# Substitutions in an antibody Fv against a DUF423 protein

The target is a DUF423 domain-containing protein from Neoptera.

Target sequence: MSSGEVSGVGSFFNYVLFTNPITTSTTNALFSLTGISSITPKSETRIIQMAPDPLWKLAGNSGYLVKAAGASGALAVILGAYGAHTILPDKEKDEATKRAFQTANTYHSMHSLALLGAPLCRYPALTGGLMSLGIFMFCGTIYYAAVTGDNRLRKLTPVGGTCFILGWLSMVL

Starting Fv, numbered sequentially along each chain: VH: QVQLQESGAEVMKPGASVKISCKATGYSITGYNTEWMKQRPGGGLEYIGEIFAQQGIIYYNEKFKGKATFTADTSSNTAYMQLSSLTSEDSAVYYCARDDFFTSYWGQGTTLTVSS VL: DIELTQSPATLSVTPGDSVSLSCRASQSVKKAVHWYQQKSHEPPRLLIKYTDYLQSGIPSRFSGSGSGTDFTLSINSVETEDFGMYFCGQEKQVVITFGGGTKLEIK

Modelled complex:
């Protein structure tokens, strides 16, 4: 990405040829005698070439989704480590619970990346909301069941999965 | 309008395999877990396991591991349970169910008879 | 696995009586107990979810109570259509388990 400034080279040539005091004074003097303003085109509306905004600024009002993706991704790594050291070695947990935890952690990481992409979408709030709700209801419910042994929330897991599907589809809009 | 229609009764020989279907109408099987239950003569109910077809999350009760296999065909909105290596102990009525946070819906049951 | 013990195994009553069916869990299931009715040649029908949430379409004479390990299904003024089998089931753990059932029969 160019951090470029307004080009000084163009300004230098414009000064030497067109805007220096000698050229300008002579032209203005002639027009003063005729009652006509300067013949220099006053599209001296300068065209200023500005450096493109950095990508993090271009997220605009959707920058909170990048922050949310960062926080969610960090949590996914932490919960992955917790899974490897606490959930998977626990001989009292059944294998289905361990597999579900691993699936939830994979989806958590994957959809944290999807959240990172939400500001690029036509409807960032819709995509980000669906991805966030999916993480909470799919991954969160599986994590909750695995940690506590309480399966009351597992019926919400499919709703979370549906939110993920709708979130991905919303990127096509 | 939610209905679960199971395949018809089966009479099988020991050692065979059978595949029971559960066709859902009024909802998509990708939005809910499909549970499977066994009820032997005498009325006892046993949970076999469940499938979340959307992401392929499957749980089997340890008692039924190696006996039952769950699959789903989302294009036909149908869940399947295959029972392998049939014995007389597998003679029962088998139910599929959609059990969500608020309520449940059960199929009509599939009677399996395994006779030598 | 969490075992559910239902008592009594059979309950003989006259229509109009009020009855209570017991379900006891081998360990705490908090409130994750459901009650089902099953009539001959029919699938189970959910009556009460999560101990005390009466299902839509189920008469108000049915109610549930309990917490932890002891749960009760109550039927005020039993009607002739209420006779059949009643099961409790727990959903605290991934492996759902059911009680052995209570047969409610006409005296």
């Amino acid at each position: 990405m160019s951090s470029g400034e307004v080009s000084g080279v163009g300004s230098f040539f414009n000064y030497v040829l067109f805007t220096n005091p000698i050229t300008t004074s002579t032209t203005n003097a002639l027009f003063s005698l005729t009652g006509i303003s300067s013949i220099t085109p006053k599209s001296e509306t300068r065209i200023i070439q500005m450096a493109p905004d950095p990508l993090w600024k271009l997220a605009g009002n959707s920058g909170y989704l990048v922050k949310a993706a960062g926080a969610s991704g960090a949590l996914a790594v932490i919960l992955g480590a917790y899974g490897a050291h606490t959930i998977l070695p626990d001989k009292e947990k059944d294998e289905a619970t361990k597999r579900a935890f691993q699936t939830a952690n994979t989806y958590h990481s994957m959809h944290s990346l999807a959240l990172l992409g939400a500001p690029l979408c036509r409807y960032p709030a819709l995509t980000g909301g669906l991805m966030s709700l999916g993480i909470f209801m799919f991954c969160g419910t599986i994590y909750y069941a695995a940690v506590t042994g309480d399966n009351r929330l597992r019926k919400l897991t499919p709703v979370g999965g549906t939110c993920f599907i709708l979130g991905w589809l919303s990127m096509v809009l | 309008q939610v209905q679960l229609q199971e395949s018809g009764a089966e009479v099988m020989k020991p050692g065979a395999s059978v595949k029971i279907s559960c066709k859902a109408t009024g909802y998509s099987i990708t939005g809910y877990n499909t549970e499977w239950m066994k009820q032997r003569p005498g009325g006892g109910l046993e949970y076999i396991g469940e499938i979340f077809a959307q992401q392929g999350i499957i749980y089997y009760n340890e008692k039924f591991k190696g006996k039952a296999t769950f699959t789903a065909d989302t294009s036909s909105n149908t869940a399947y349970m295959q029972l392998s290596s049939l014995t007389s102990e597998d003679s029962a009525v088998y139910y599929c169910a959609r059990d969500d946070f608020f309520t449940s819906y059960w199929g009509q049951g599939t009677t399996l008879t395994v006779s030598s | 696995d969490i075992e559910l013990t239902q008592s009594p195994a059979t309950l003989s009553v006259t229509p109009g009586d009020s009855v209570s069916l017991s379900c006891r869990a081998s360990q705490s299931v908090k409130k994750a107990v459901h009650w089902y009715q099953q009539k001959s040649h029919e699938p189970p029908r959910l009556l009460i979810k999560y101990t005390d949430y009466l299902q839509s379409g189920i008469p108000s004479r049915f109610s549930g109570s309990g917490s932890g390990t002891d749960f009760t299904l109550s039927i005020n003024s039993v009607e002739t259509e209420d006779f059949g089998m009643y099961f409790c089931g727990q959903e605290k753990q991934v492996v759902i388990t059911f009680g052995g059932g209570t047969k409610l029969e006409i005296k």

All structures and binding outcomes here are computed predictions, not measurements.

## Trial 1: heavy-chain Q54Y

At a glance, Q54Y is predicted to hurt binding. In CDR-H2, Gln54 lies against target Gly161 and Ile165 and hydrogen-bonds to Thr162, including its backbone. The variant cannot be placed reliably, so poor fit of the bulkier tyrosine is only a possible explanation.

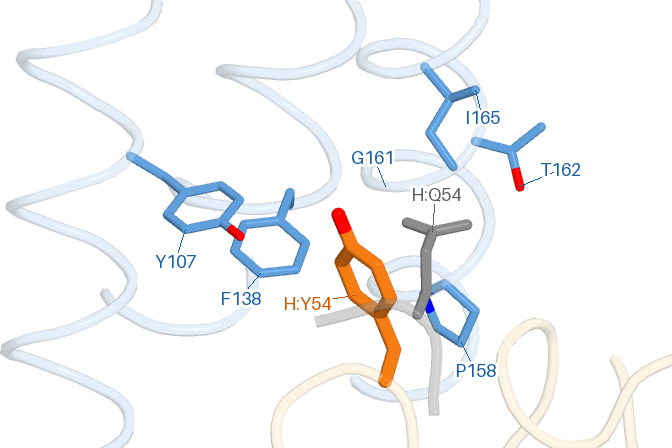
Heavy-chain Q54Y, with the old side chain gray, the new one orange, and target residues including Gly161, Thr162 and Ile165 blue. These views use one predicted model apiece and draw its polar contacts as dashes; the text goes by what most predictions agree on, which may be fewer bonds.

## Trial 2: heavy-chain G31R + light-chain Y50L+V94I

This combination likely disfavors complex formation. Light-chain Tyr50 rests against target Arg152 and hydrogen-bonds to its backbone, which a leucine side chain cannot do. Heavy-chain Gly31 and light-chain Val94 only graze the target. With no dependable structure for the variant, the cause stays open.

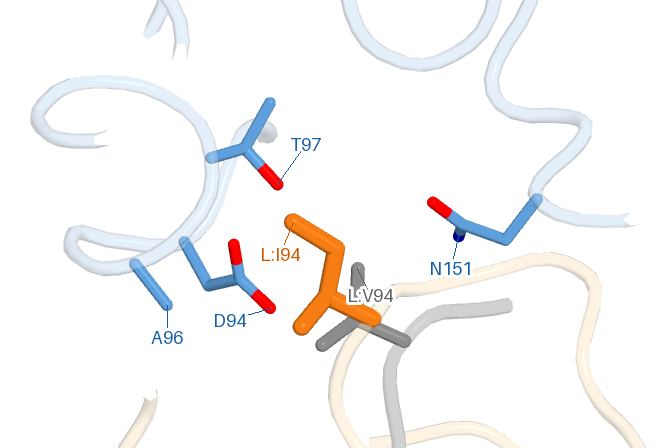
Light-chain V94I with target Asp94, Ala96, Thr97 and Asn151.

## Trial 3: heavy-chain Q55E

Between Q55E and the best design so far, still the starting Fv, the predicted advantage goes to the latter. Gln55 in CDR-H2 sits against target Tyr107 and Phe138. The variant's placement is uncertain, but a charge plausibly suits this aromatic patch poorly.

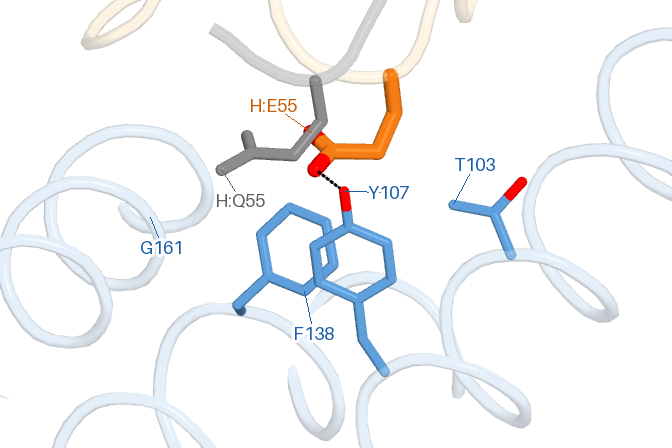
Heavy-chain Q55E with target Thr103, Tyr107 and Phe138.

## Trial 4: heavy-chain G31L+N33F + light-chain K92Y

If the binder takes on these substitutions, its engagement with the target will likely be enhanced. In CDR-H1, where the old residues make only marginal contact, Leu31 now meets target Thr162 and Phe33 lies against Pro158. Light-chain Tyr92 keeps the backbone hydrogen bond to target Asn151 and adds packing against Asp150 and Arg152.

The larger contact surface may explain the gain, though no substitution can be credited alone. All three are carried forward.

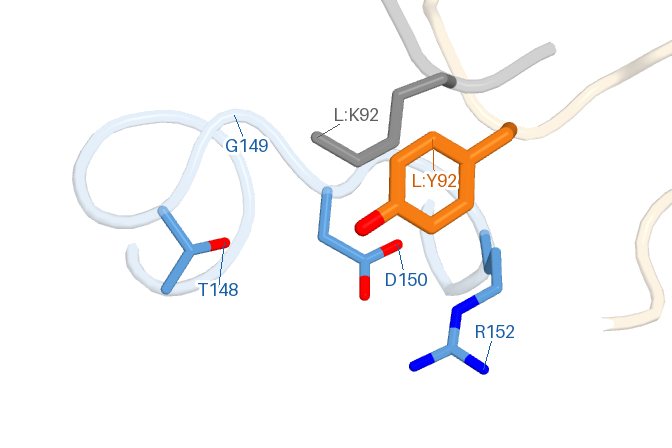
Light-chain K92Y with target Gly149, Asp150 and Arg152.

## Trial 5: heavy-chain L31K+Q55R+F101P

In brief, this set is predicted to hurt binding badly. Beforehand, Leu31 contacts target Thr162, Gln55 hydrogen-bonds to target Tyr107, and Phe101 in CDR-H3 leans on target Lys155 and Leu156. No trustworthy arrangement emerges afterward. Added positive charge facing a basic site, or proline reshaping the loop, could be responsible.

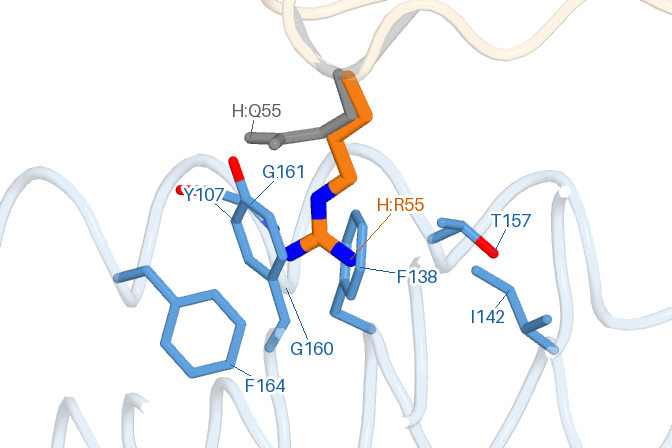
Heavy-chain Q55R overlaid on the earlier design's pose, with target Tyr107, Phe138 and Ile142.

## Trial 6: heavy-chain Q55A

Q55A likely favors complex formation by a large margin. Alanine gives up the hydrogen bond and packing with target Tyr107 but stays against Phe138. Elsewhere, light-chain Lys30 gains packing with target Arg152 and the light-chain Val94 backbone bonds to target Arg154, which loses its salt bridge to light-chain Glu91.

A small nonpolar side chain may let the loop settle without burying a polar amide. Ala55 is carried forward.

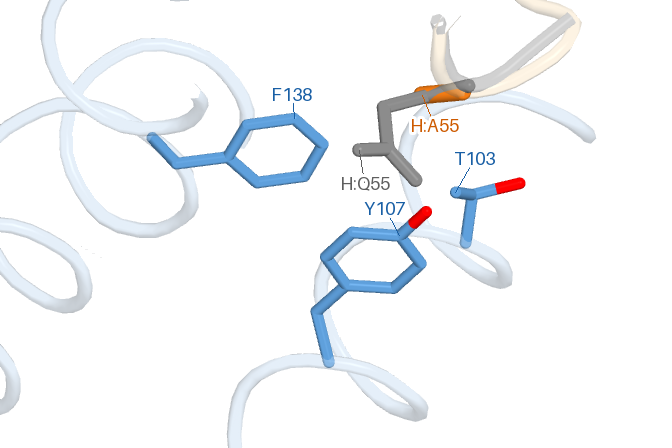
Heavy-chain Q55A with target Thr103, Tyr107 and Phe138.

## Trial 7: heavy-chain F52L

Against F52L, the best design so far holds a large predicted binding advantage. Phe52 in CDR-H2 spans target Phe138 and Pro158, whereas leucine reaches only Pro158. Light-chain Lys30 and Tyr92 also lose their packing with target Arg152. A broad ring seems needed to bridge the two hydrophobic residues.

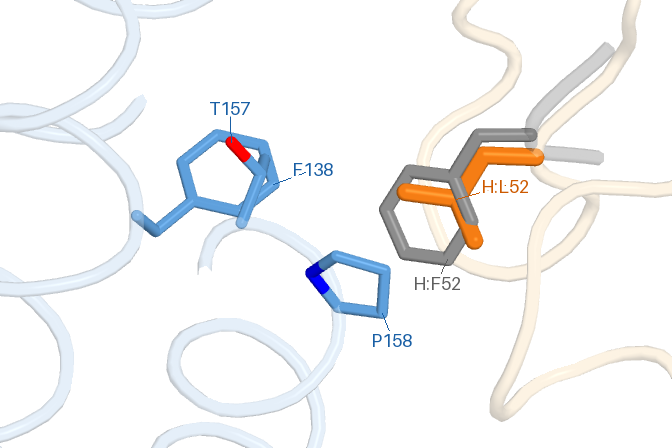
Heavy-chain F52L with target Phe138, Thr157 and Pro158.

## Trial 8: heavy-chain F52L+I57Q+F101L

With these substitutions, engagement will likely be greatly impaired. Leu52 meets target Thr157 and Pro158 but misses Phe138, and Leu101 only brushes target Lys155 and Leu156, where phenylalanine sits snugly. Gln57 gains packing with target Ile142. Since F52L is already very costly alone, the share of the others is unclear.

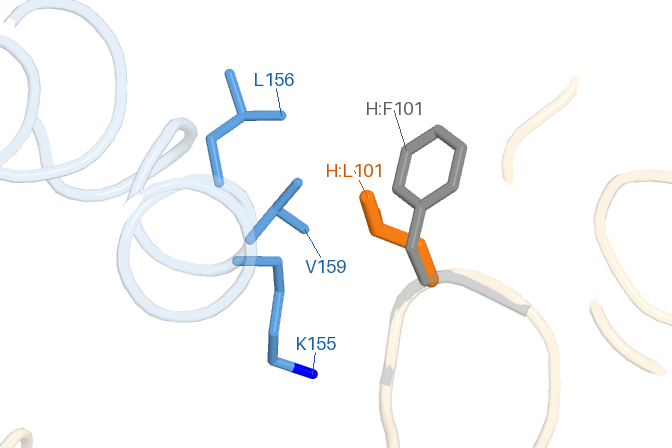
Heavy-chain F101L with target Lys155, Leu156 and Val159, the old binder overlaid on the new pose.

## Trial 9: heavy-chain I57Q

Taken alone, I57Q is predicted to hurt binding. Ile57 in CDR-H2 lightly touches target Ala100, Phe138 and Ile142. Glutamine makes fuller contact with Ile142, but the binder shifts, parting heavy-chain Tyr59 from target Ala96 and breaking the backbone hydrogen bond from heavy-chain Asp99 to target Lys155. An amide may be a poor match for these nonpolar surroundings.

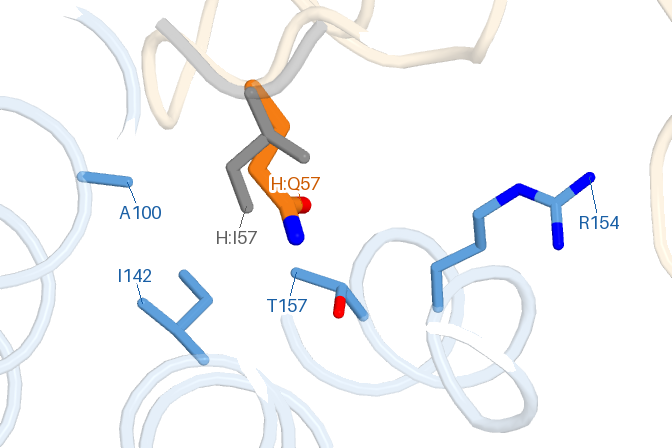
Heavy-chain I57Q with target Ala100, Ile142 and Arg154, the old binder overlaid on the new pose.

## Trial 10: heavy-chain F52H

F52H likely disfavors complex formation strongly. The variant has no reliable modelled position, so its contacts are unknown. Histidine is smaller and more polar than phenylalanine, which suggests that aromaticity alone is not enough between target Phe138 and Pro158.

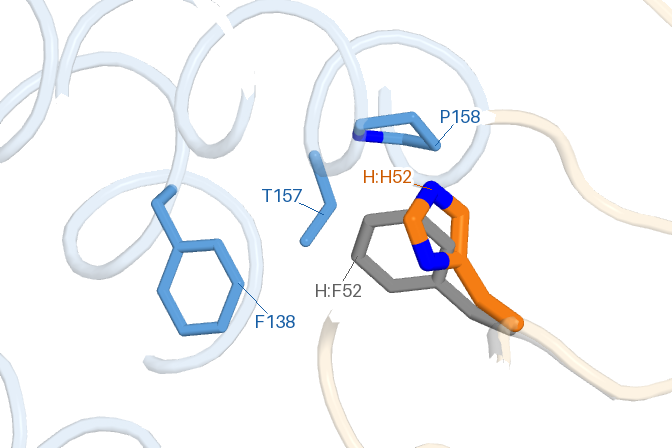
Heavy-chain F52H overlaid on the earlier design's pose, with target Phe138, Thr157 and Pro158.

## Trial 11: heavy-chain F33I+Q54H+D100T

Compared with this variant, the best design so far is well ahead in predicted binding. Ile33 retains contact with target Arg154 and Pro158 and adds Lys155. His54 gains a hydrogen bond to target Tyr107, and position 100 stays peripheral. These local contacts do not explain the drop, though the backbones of heavy-chain Asp99 and light-chain Val94 lose their hydrogen bonds to the target.

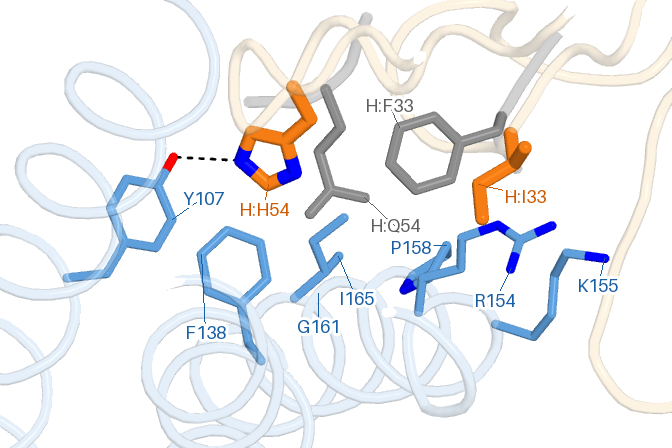
Heavy-chain F33I+Q54H with target Tyr107, Arg154, Lys155, Pro158 and Gly161.

## Trial 12: heavy-chain F33E

If the binder adopts F33E, engagement will likely be much impaired. Glutamate forms salt bridges with target Arg154 and Lys155 and still meets Pro158, yet the same backbone hydrogen bonds disappear as in trial 11. Both basic residues already have acidic partners, so another carboxylate may be worth less than the ring it replaces.

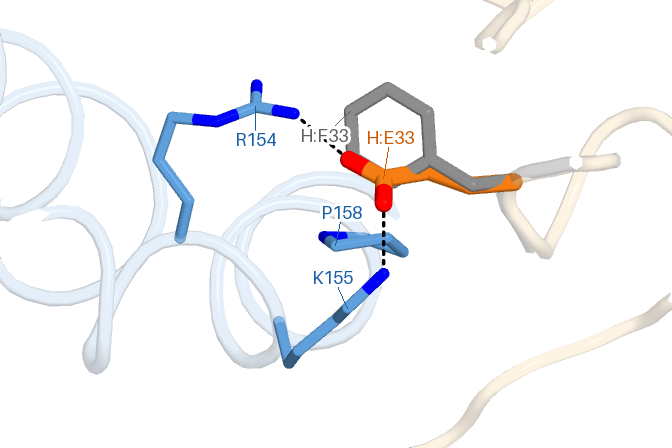
Heavy-chain F33E with target Arg154, Lys155 and Pro158.

## Trial 13: light-chain Q93E

In short, Q93E is expected to hurt binding. This CDR-L3 position only skims the target before and after, and glutamate forms no salt bridge with target Arg152 or Arg154. The cost may be indirect, as heavy-chain Gln54 and Tyr59 lose their packing with target Gly161 and Ala96, respectively.

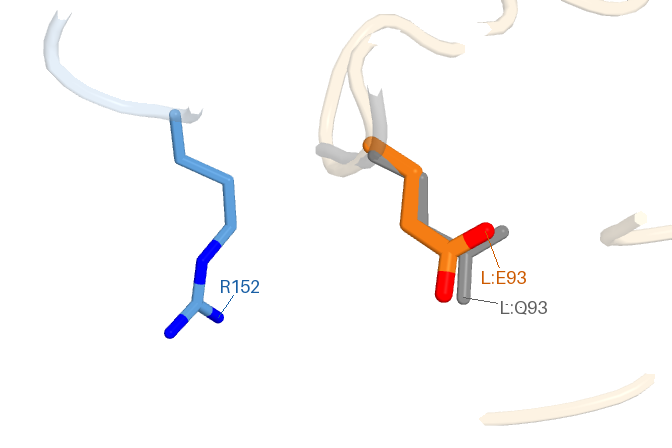
Light-chain Q93E with target Arg152, the old binder overlaid on the new pose.

## Trial 14: heavy-chain E50D+D99Q + light-chain Y92S

This combination likely disfavors complex formation markedly. Heavy-chain Asp50 preserves the salt bridge to target Arg154, but Gln99 loses both the salt bridge and the backbone hydrogen bond to target Lys155. Light-chain Ser92 gives up tyrosine's hold on the target loop from Asp150 to Arg152. Either loss could matter, and the trial does not separate them.

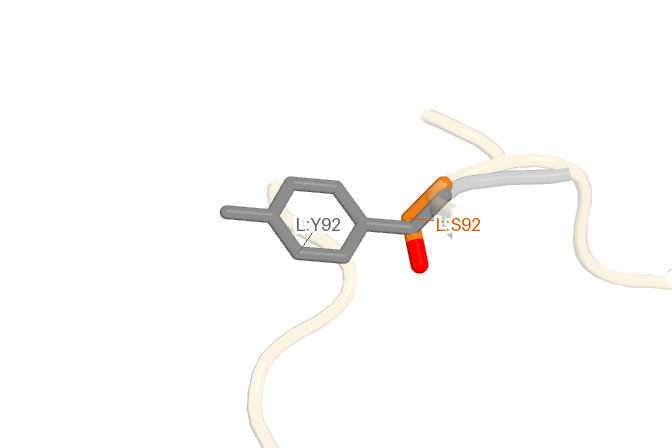
Light-chain Y92S, the old binder overlaid on the new pose, with no target residue near enough to draw.

## Trial 15: heavy-chain Q54N

For Q54N versus the best design so far, predicted binding heavily favors the latter. Gln54 rests against target Gly161, while asparagine makes only glancing contact with target Tyr107. The amide is retained on a side chain one carbon shorter, so reach probably matters here.

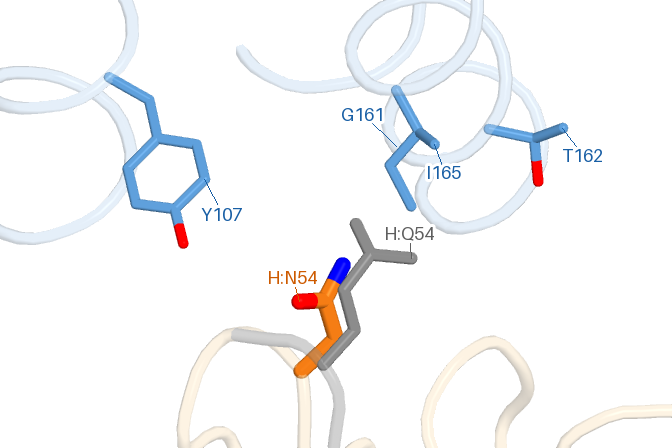
Heavy-chain Q54N with target Tyr107, Gly161, Thr162 and Ile165.

## Trial 16: light-chain A32Y

With A32Y, engagement will likely be sharply impaired. Ala32 in CDR-L1 tucks against target Arg152, whereas tyrosine finds no lasting contact. Light-chain Lys30 also loses its packing with that arginine, and heavy-chain Phe101 with target Leu156. There may be too little room for a large ring.

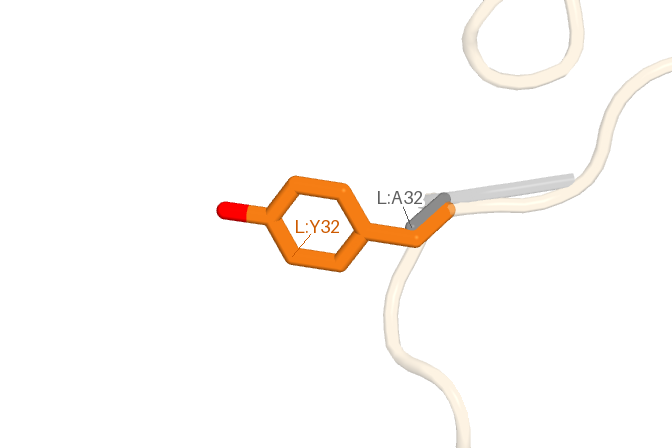
Light-chain A32Y, the old binder overlaid on the new pose, with no target residue near enough to draw.

## Trial 17: heavy-chain F52Y

At a glance, F52Y is predicted to help binding. Tyrosine keeps the contacts with target Phe138 and Pro158 and adds Thr157. Extending the ring's reach apparently outweighs the lost packing of heavy-chain Gln54 and the lost backbone hydrogen bond of Asp99, although no hydrogen bond to the target appears for the new hydroxyl. Tyr52 is kept.

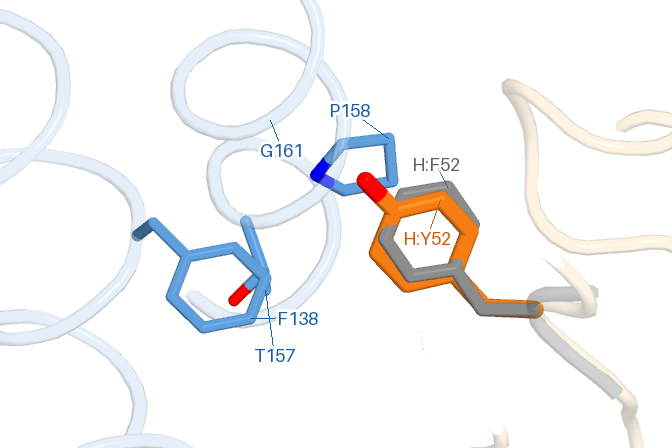
Heavy-chain F52Y with target Phe138, Thr157, Pro158 and Gly161.

## Final design: heavy-chain G31L+N33F+F52Y+Q55A + light-chain K92Y

The best design overall comes from trial 17. Its interface is modelled with confidence, and its predicted binding is far better than that of the starting Fv.

Final sequence: VH: QVQLQESGAEVMKPGASVKISCKATGYSITLYFTEWMKQRPGGGLEYIGEIYAQAGIIYYNEKFKGKATFTADTSSNTAYMQLSSLTSEDSAVYYCARDDFFTSYWGQGTTLTVSS VL: DIELTQSPATLSVTPGDSVSLSCRASQSVKKAVHWYQQKSHEPPRLLIKYTDYLQSGIPSRFSGSGSGTDFTLSINSVETEDFGMYFCGQEYQVVITFGGGTKLEIK

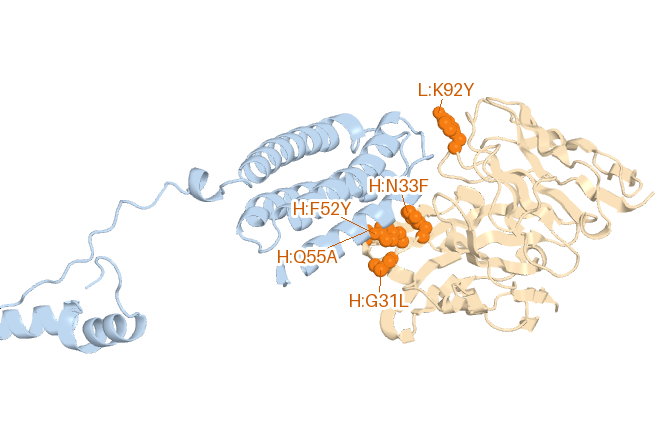
The final complex, with the target pale blue, the binder pale orange, and side chains that differ from the start as orange spheres.

## What the predictions favor against this target

Around target Phe138 and Pro158, the predictions favor broad rings with nonpolar neighbors. On the heavy chain, that means tyrosine (or, less well, phenylalanine) at 52, phenylalanine at 33, a small alanine at 55 and isoleucine at 57. Gln54 is preferred over the replacements tried, despite having no firm contact in the final model.

Target Arg154 pairs with heavy-chain Glu50, and target Lys155 with heavy-chain Glu35 and Asp99 and light-chain Glu91. Heavy-chain Phe101 covers target Leu153, Lys155 and Leu156, while light-chain Tyr92 and the small Ala32 lie against target Arg152. Of this group, only Ala32 is tested alone.

The predictions argue against smaller or charged replacements for the rings, charge at heavy-chain 55, an amide at heavy-chain 57 and bulk at light-chain 32. They also disfavor extra acids at heavy-chain 33 or light-chain 93: here, preserving packing appears to count for more than adding charge complementarity.